The target is a DUF1488 domain-containing protein from Noviherbaspirillum, possibly just one domain of it. The site is a largely helical surface with loops along its edges, and the binder is a nanobody (VHH). All structures and outcomes here are model predictions, so experiments could tell a different story.

Target sequence: MNQPVSTPRLSPEGVAFTVVVDYARHDCLITTQALCKLRAFDSNDPDADIMGIFKAFEANIHGIARRLAAAGVAGSPLVLRPETFTSPRTQ

Starting nanobody: QVQLVESGGGLVQAGGSLRLSCAASGSIDNIFGMGWYRQAPGKQRELVAAIFGGGFLRYADSVKGRFTLSRDNAKNTVYLQMNSLKPEDTAVYYCNVEKEERYWGQGTQVTVSS

Predicted starting complex, target first:
């Protein structure tokens, strides 16, 4: 059974949500700072509040969270920060 | 500082194709996203296509199915393949890099004649 369980919730640190990977539920948090960076790519509502930004990018956020959970990234909740979304590069 | 080098704009008849390039150089560690915006006379700058965190792609509804964004990660370069161009696509196209701040290119004119 891999049905989604929770409604995303606004918290002081960002938005809490869950993803399911390999029949296991993973509690996740995306920080307010990461959401503000995503806002630059929202063509529909440039003035969206934090929950609005989350909903606009929900599929992308869930995908990254599932990828990290599948890779075994530790932590409960699994925290998605701005650097979670950057490409690692050596100068 | 991030330096952006754009190329590929020009004049094309409706139904034609163009390919834009944007290469980022300088302080290019920790790029959150890269993409293209456009601005037609008298209109606000709008997102056209972007690639960001985890390799996800976002397209404006008006260009889906006609434009394809791709990225060469080794070169920090994005390409915008624009097919089936319409007069409504006429605009100055700007490369964007999102890092600690928003960085913009000088813009390249795309003109689609009927």
């Amino acid at each position: 059974m891999n049905q989604p369980v929770s409604t995303p919730r606004l918290s002081p640190e960002g938005v809490a949500f869950t993803v399911v990977v390999d029949y296991a539920r993973h509690d996740c948090l995306i920080t307010t700072q990461a959401l503000c960076k995503l806002r630059a790519f929202d063509s529909n509502d440039p003035d969206a509040d934090i929950m609005g930004i989350f909903k606009a990018f929900e599929a992308n956020i869930h995908g990254i969270a599932r990828r990290l959970a599948a890779a075994g990234v530790a932590g409960s909740p699994l925290v998605l920060r701005p650097e979670t979304f950057t490409s690692p590069r050596t100068q | 500082q991030v330096q952006l080098v754009e190329s590929g704009g020009g004049l094309v008849q409706a139904g034609g194709s163009l390919r834009l390039s944007c290469a980022a150089s300088g302080s290019i560690d920790n790029i959150f996203g890269m993409g293209w915006y456009r601005q037609a006379p008298g209109k606000q700058r709008e997102l056209v296509a972007a690639i960001f965190g985890g390799g996800f792609l976002r397209y404006a509804d008006s260009v889906k199915g006609r434009f394809t964004l791709s990225r060469d990660n080794a070169k920090n370069t994005v390409y915008l393949q624009m097919n089936s161009l319409k007069p409504e696509d006429t605009a100055v196209y700007y490369c964007n890099v999102e890092k600690e701040e928003r960085y913009w290119g000088q813009g390249t004119q795309v003109t689609v004649s009927s």

Numbering runs sequentially along each chain, with no antibody scheme. The site includes the target's helical residues K37, L38, F41, F57, N60, I64, R67 and F85, and its loop residues T86, S87 and R89. Mutations are always in the nanobody, and each variant is built on the current lead and compared with it.

The first variant combines G33A in CDR1 with L57T in CDR2. G33 only grazes the target's F41, and the binder's L57 has no steady contact. The pair outperforms the starting design in silico and becomes the current lead. A33 now packs against F41, plausibly filling a small gap beside the ring, while T57 stays out of the interface. Elsewhere, the binder's F56 and N76 gain contacts with the target's F85 and T90, its F52 loses target F57, and its R58 loses a salt bridge to D42. Neither mutation can be credited alone.

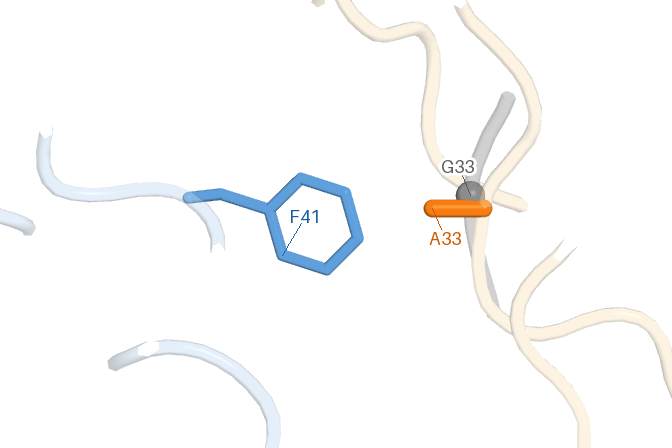
G33A beside the target's F41, with the old side chain in gray, the new one in orange and target residues in blue. In every panel, a dashed line is a polar contact in that particular model; the text counts only contacts that most of the models share.

Next come I28V in CDR1 and G53K in CDR2. I28 brushes the target's Q91, and G53 makes a backbone-to-backbone hydrogen bond with the target's F85. The result is computed to be strongly unfavorable, with no reliable binding pose. G53K is the likelier cause, since backbones this close may leave no room for lysine.

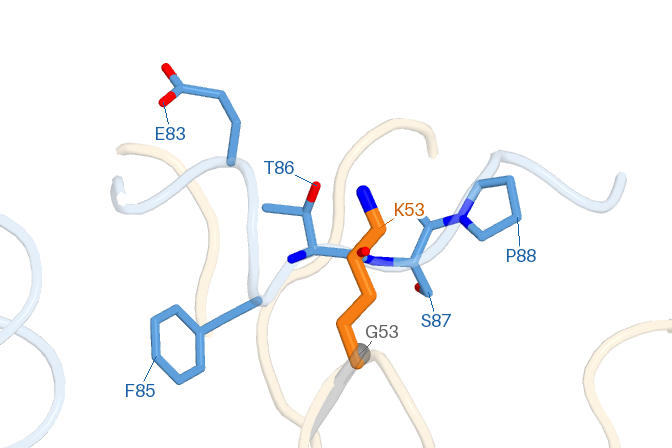
G53K laid onto the earlier design's pose, with target residues E83, F85, T86, S87 and P88.

G54F and R58Y both alter CDR2. The backbone of G54 hydrogen bonds to the target's R67 and F85, while R58 lies against target F57 and hydrogen bonds to N60 and the backbone of A56. The modelled interaction gets much weaker, and the nanobody cannot be placed with confidence. A ring may crowd position 54, and tyrosine is unlikely to reproduce arginine's hydrogen bonds.

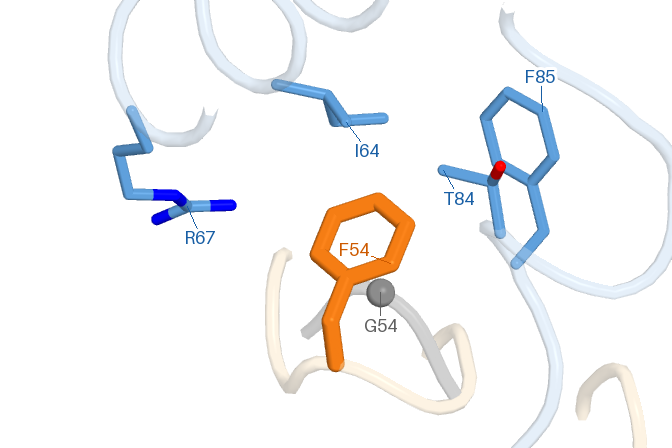
G54F with target residues I64, R67, T84 and F85.

I31Y in CDR1 is paired with N96D in CDR3. I31 forms a backbone hydrogen bond with the target's S87, and N96 is at the fringe of target F41. This variant underperforms in silico. Y31 loses that bond and only skims F85, T86 and S87, while D96 stays marginal. The binder's R58 regains its salt bridge to D42, but N76 loses its bond to T90. The bulky ring may pull CDR1 off the target's loop.

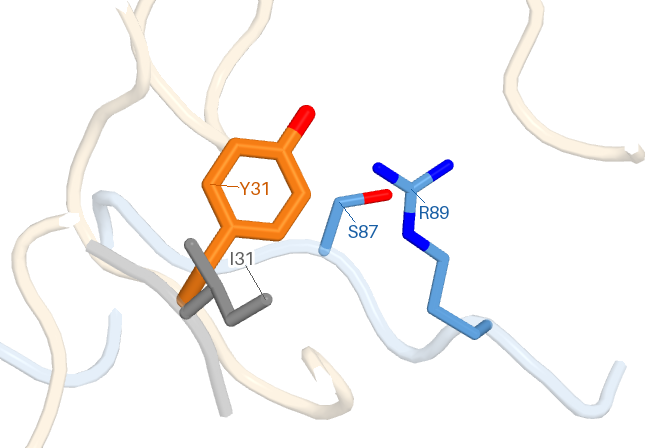
I31Y with target residues S87 and R89.

Back in CDR2, A50P and F56Y change a residue resting on the target's F41 and one nestled among its F57, N60, I64 and F85. Together they are predicted to destabilize the complex severely, and no dependable pose emerges. Proline could distort the strand, or the added hydroxyl could be poorly accommodated in a mostly nonpolar spot.

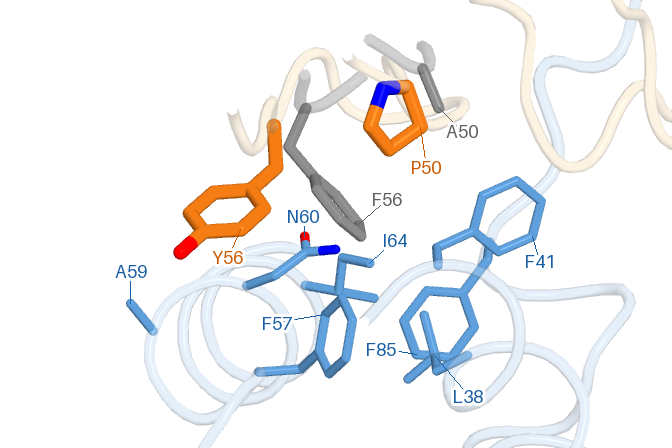
F56Y and A50P with target residues L38, F41, F57, A59, N60, I64 and F85.

Now take F32W in CDR1 with K99R in CDR3. F32 packs against the target's K37, L38, F41, P82 and F85, and K99 has a backbone hydrogen bond to K37. The variant underperforms badly in silico, leaving the binding mode uncertain. Arginine could keep a backbone bond, so an oversized tryptophan is the more natural suspect.

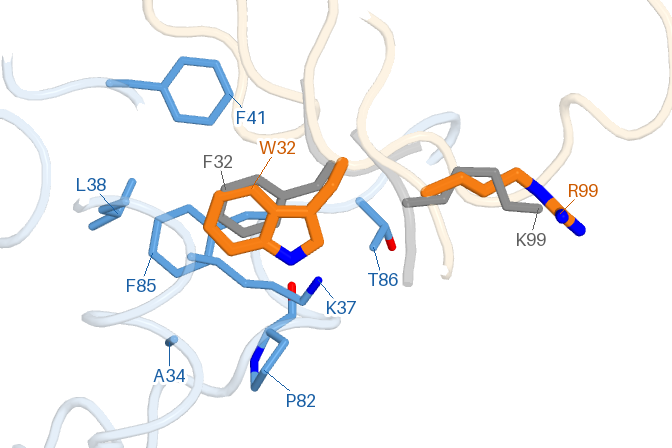
F32W and K99R with target residues A34, K37, L38, F41, P82, F85 and T86.

G54A comes with R102D in CDR3. G54 meets the target's R67 and F85 through its backbone, and R102 makes only glancing contact with target A40. The modelled interaction gets stronger, making this the current lead. A54 keeps both hydrogen bonds and adds packing against I64 and F85, so a methyl group seems to fit without disturbing the loop. D102 has no steady contact, and the binder's framework residue D61 gains a hydrogen bond to target N44. The alanine is the more visible explanation, though it is not tested alone.

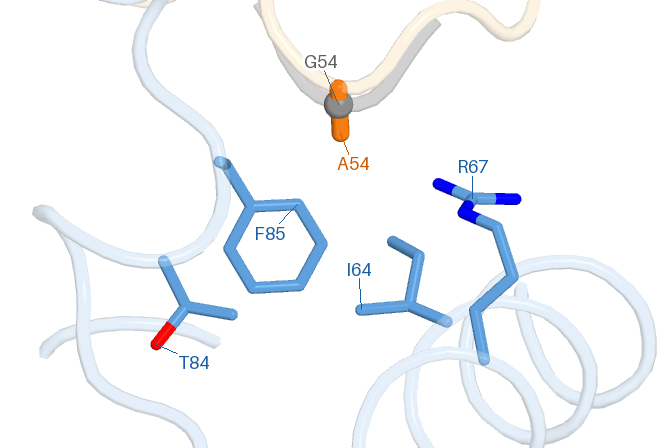
G54A with target residues I64, R67, T84 and F85.

N30G in CDR1 and E98A in CDR3 both shorten side chains. N30 packs on the target's T86, while E98 lies against target F41 and, in the current lead, forms a salt bridge with K37. The combination is computed to be favorable, and both mutations are carried forward. G30 now just brushes T86 and S87, and A98 just brushes F41. The contacts do not explain the gain, although glycine might ease strain in CDR1.

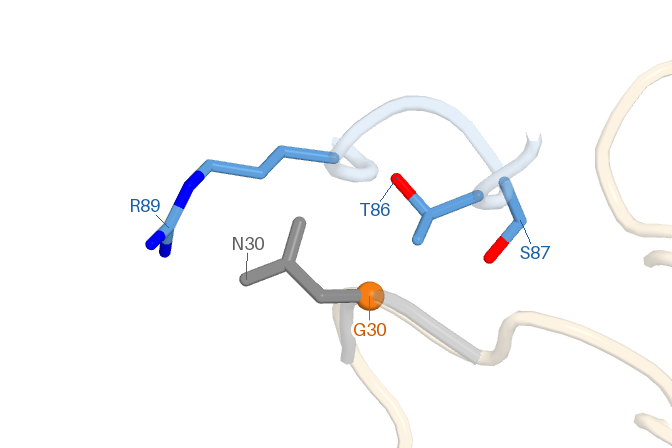
N30G with target residues T86, S87 and R89.

G30Y and Y59F, in CDR1 and CDR2, change two peripheral residues: G30 skims the target's T86 and S87, and Y59 its S43. The modelled interaction is essentially unchanged, so the current lead stays. Y30 packs on T86 and P88 and makes a backbone bond with S87, but the binder's I31 loses its own. F59 has no steady contact. This looks like one grip on the loop traded for another.

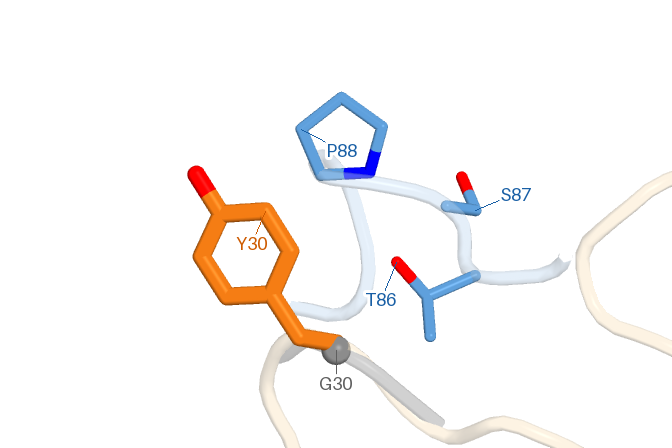
G30Y with target residues T86, S87 and P88.

I31L and F32D are neighbors in CDR1. I31 hydrogen bonds to the target's S87 through its backbone, and F32 sits against the target's K37, L38, F41, F85 and T86. The pair is predicted to destabilize the complex greatly, and the model settles on no clear pose. Aspartate would strip away the ring and put a charge among hydrophobic residues, a cost that nearby K37 is unlikely to repay.

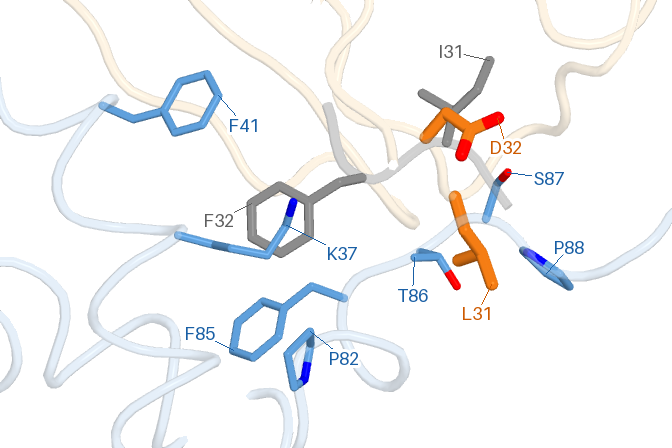
F32D and I31L laid onto the earlier design's pose, with target residues K37, F41, P82, F85, T86, S87 and P88.

R58Q in CDR2 is combined with A98L in CDR3. R58 engages the target's A56, F57 and N60, whereas A98 hardly reaches F41. This is computed to be highly unfavorable, again without a trustworthy pose. Glutamine may be too short to replace arginine's contacts, though leucine could also crowd F41.

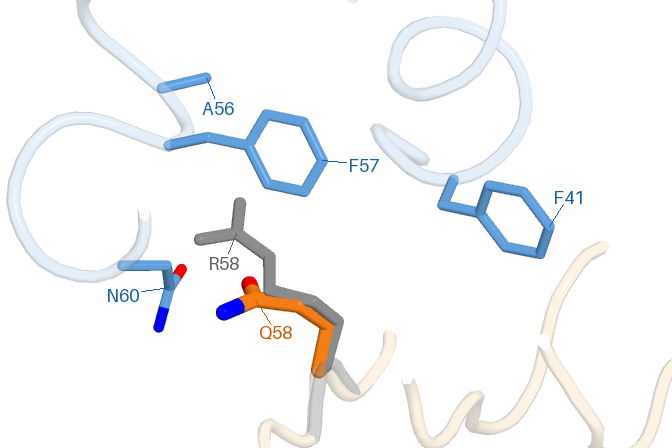
R58Q laid onto the earlier design's pose, with target residues F41, A56, F57 and N60.

I31L returns, this time with F32Y. As before, I31 bonds to the target's S87 and F32 packs into the patch around L38, F41 and F85. The modelled interaction gets far weaker. Yet L31 and Y32 keep the same contacts as the residues they replace, so contacts alone cannot explain the drop. Burying a hydroxyl may be costly, but leucine's different branching could also matter.

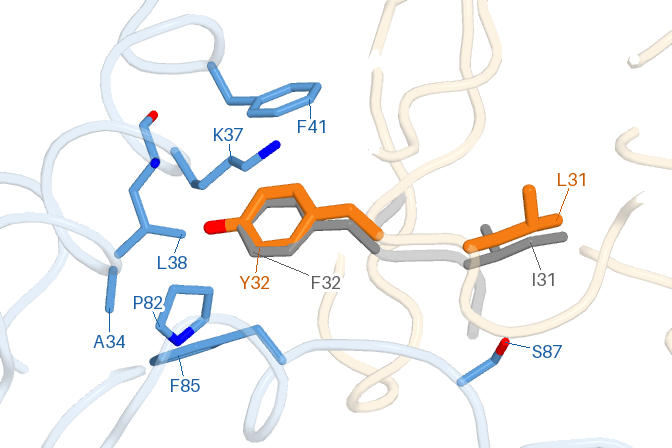
F32Y and I31L with target residues A34, K37, L38, F41, P82, F85 and S87.

In G30A with F56V, the first position lightly touches the target's T86 and S87, and the second packs against its F57, N60, I64 and F85. The variant underperforms by a wide margin in silico and yields no convincing pose. Since position 30 tolerated tyrosine, the loss probably comes from valine being too small to span the ring's partners.

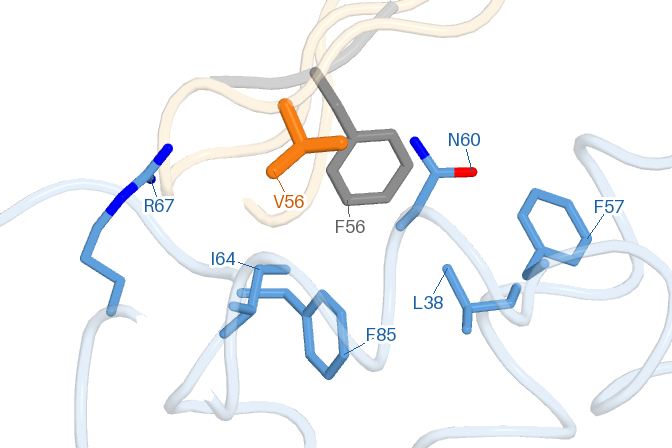
F56V with target residues L38, F57, N60, I64, R67 and F85.

F52S and R58A both trim CDR2, where F52 covers the target's L38 and F41 and R58 holds its A56, F57 and N60. The change is computed to be very unfavorable, and no well-defined complex is predicted. Presumably the small replacements give up both hydrophobic packing and hydrogen bonds, in unknown proportions.

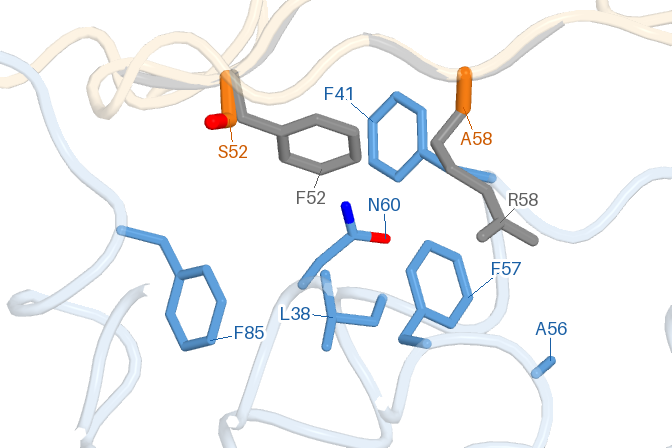
R58A and F52S laid onto the earlier design's pose, with target residues L38, F41, A56, F57, N60 and F85.

F32I and G53L approach the target's F85 from two loops: F32 packs on it and on K37, L38, F41 and T86, while G53 bonds to its backbone. They are predicted to destabilize the complex sharply, with the nanobody's placement left in doubt. Isoleucine is hydrophobic but lacks the flat ring, and leucine, like lysine earlier, may not fit at 53.

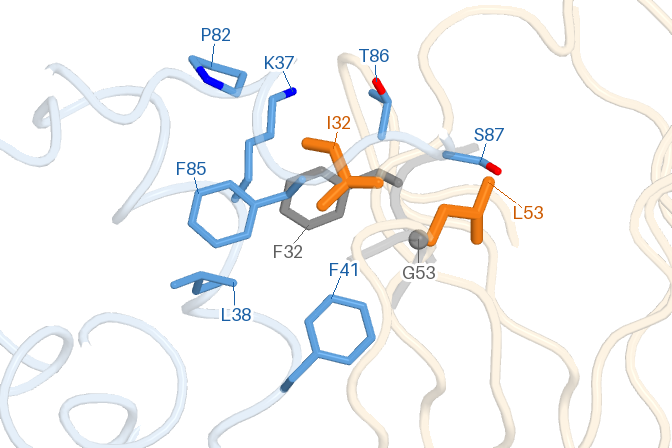
F32I and G53L with target residues K37, L38, F41, P82, F85, T86 and S87.

F52Y and A54R both enlarge CDR2 residues. F52 rests on the target's L38 and F41, and A54 packs on I64 and F85 while its backbone bonds to R67 and F85. The modelled interaction becomes much weaker. Y52 keeps its packing and adds target F57. R54 still packs, but swaps the earlier hydrogen bonds for ones to the backbone of T84 and T86. That rearrangement, plus a positive charge near the target's R67, may be responsible, although the new hydroxyl cannot be excluded.

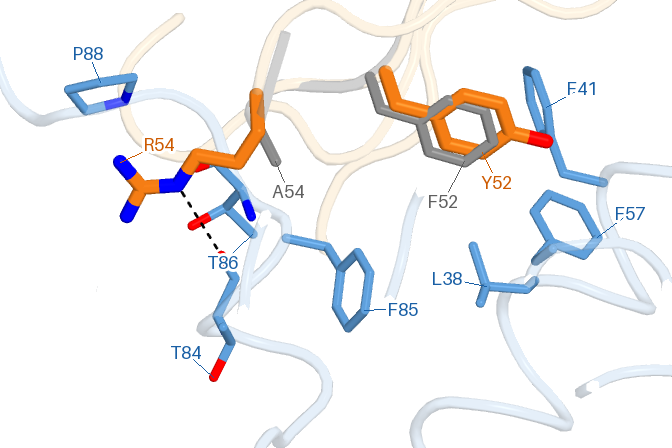
A54R and F52Y with target residues L38, F41, F57, T84, F85, T86 and P88.

The best design overall carries N30G, G33A, G54A, L57T, E98A and R102D. It far outperforms the starting nanobody in silico, though its predicted interface is only moderately confident.

Final nanobody: QVQLVESGGGLVQAGGSLRLSCAASGSIDGIFAMGWYRQAPGKQRELVAAIFGAGFTRYADSVKGRFTLSRDNAKNTVYLQMNSLKPEDTAVYYCNVAKEEDYWGQGTQVTVSS

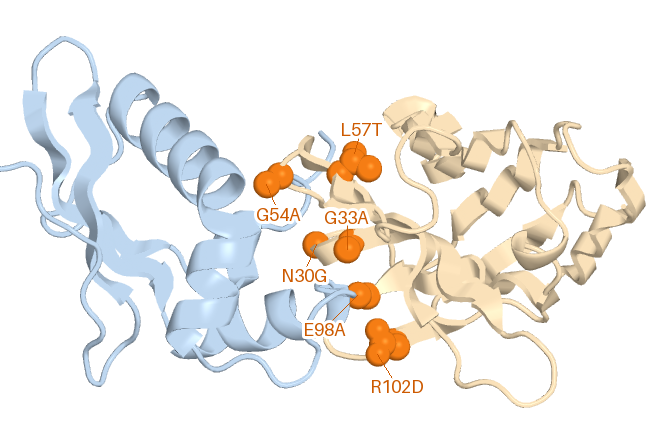
The whole final complex, with the target in pale blue, the binder in pale orange and side chains that differ from the start as orange spheres.

For this target, the predictions favor hydrophobic cover over its L38, F41, F57, I64 and F85, supplied mainly by the binder's F32, F52 and F56. Every variant replacing one of these phenylalanines does much worse, even with tyrosine, although each also carries a second mutation. Small binder residues suit the tight spots: alanine at 33 and 50 against F41, glycine at 53 against the backbone of F85, and alanine at 54 beside I64.

Around that core, the predictions favor keeping the binder's R58 on the target's A56, F57 and N60, and I31 with its backbone bonded to S87. The binder's D29, D61 and K99 add polar contacts with R89, N44 and K37, respectively. Position 30 appears more forgiving, and a salt bridge from position 98 seems dispensable. The changes to avoid, on this computed evidence, are bulk at 53 or 54, a charge or hydroxyl in the aromatic core, resizing those rings, and replacing R58.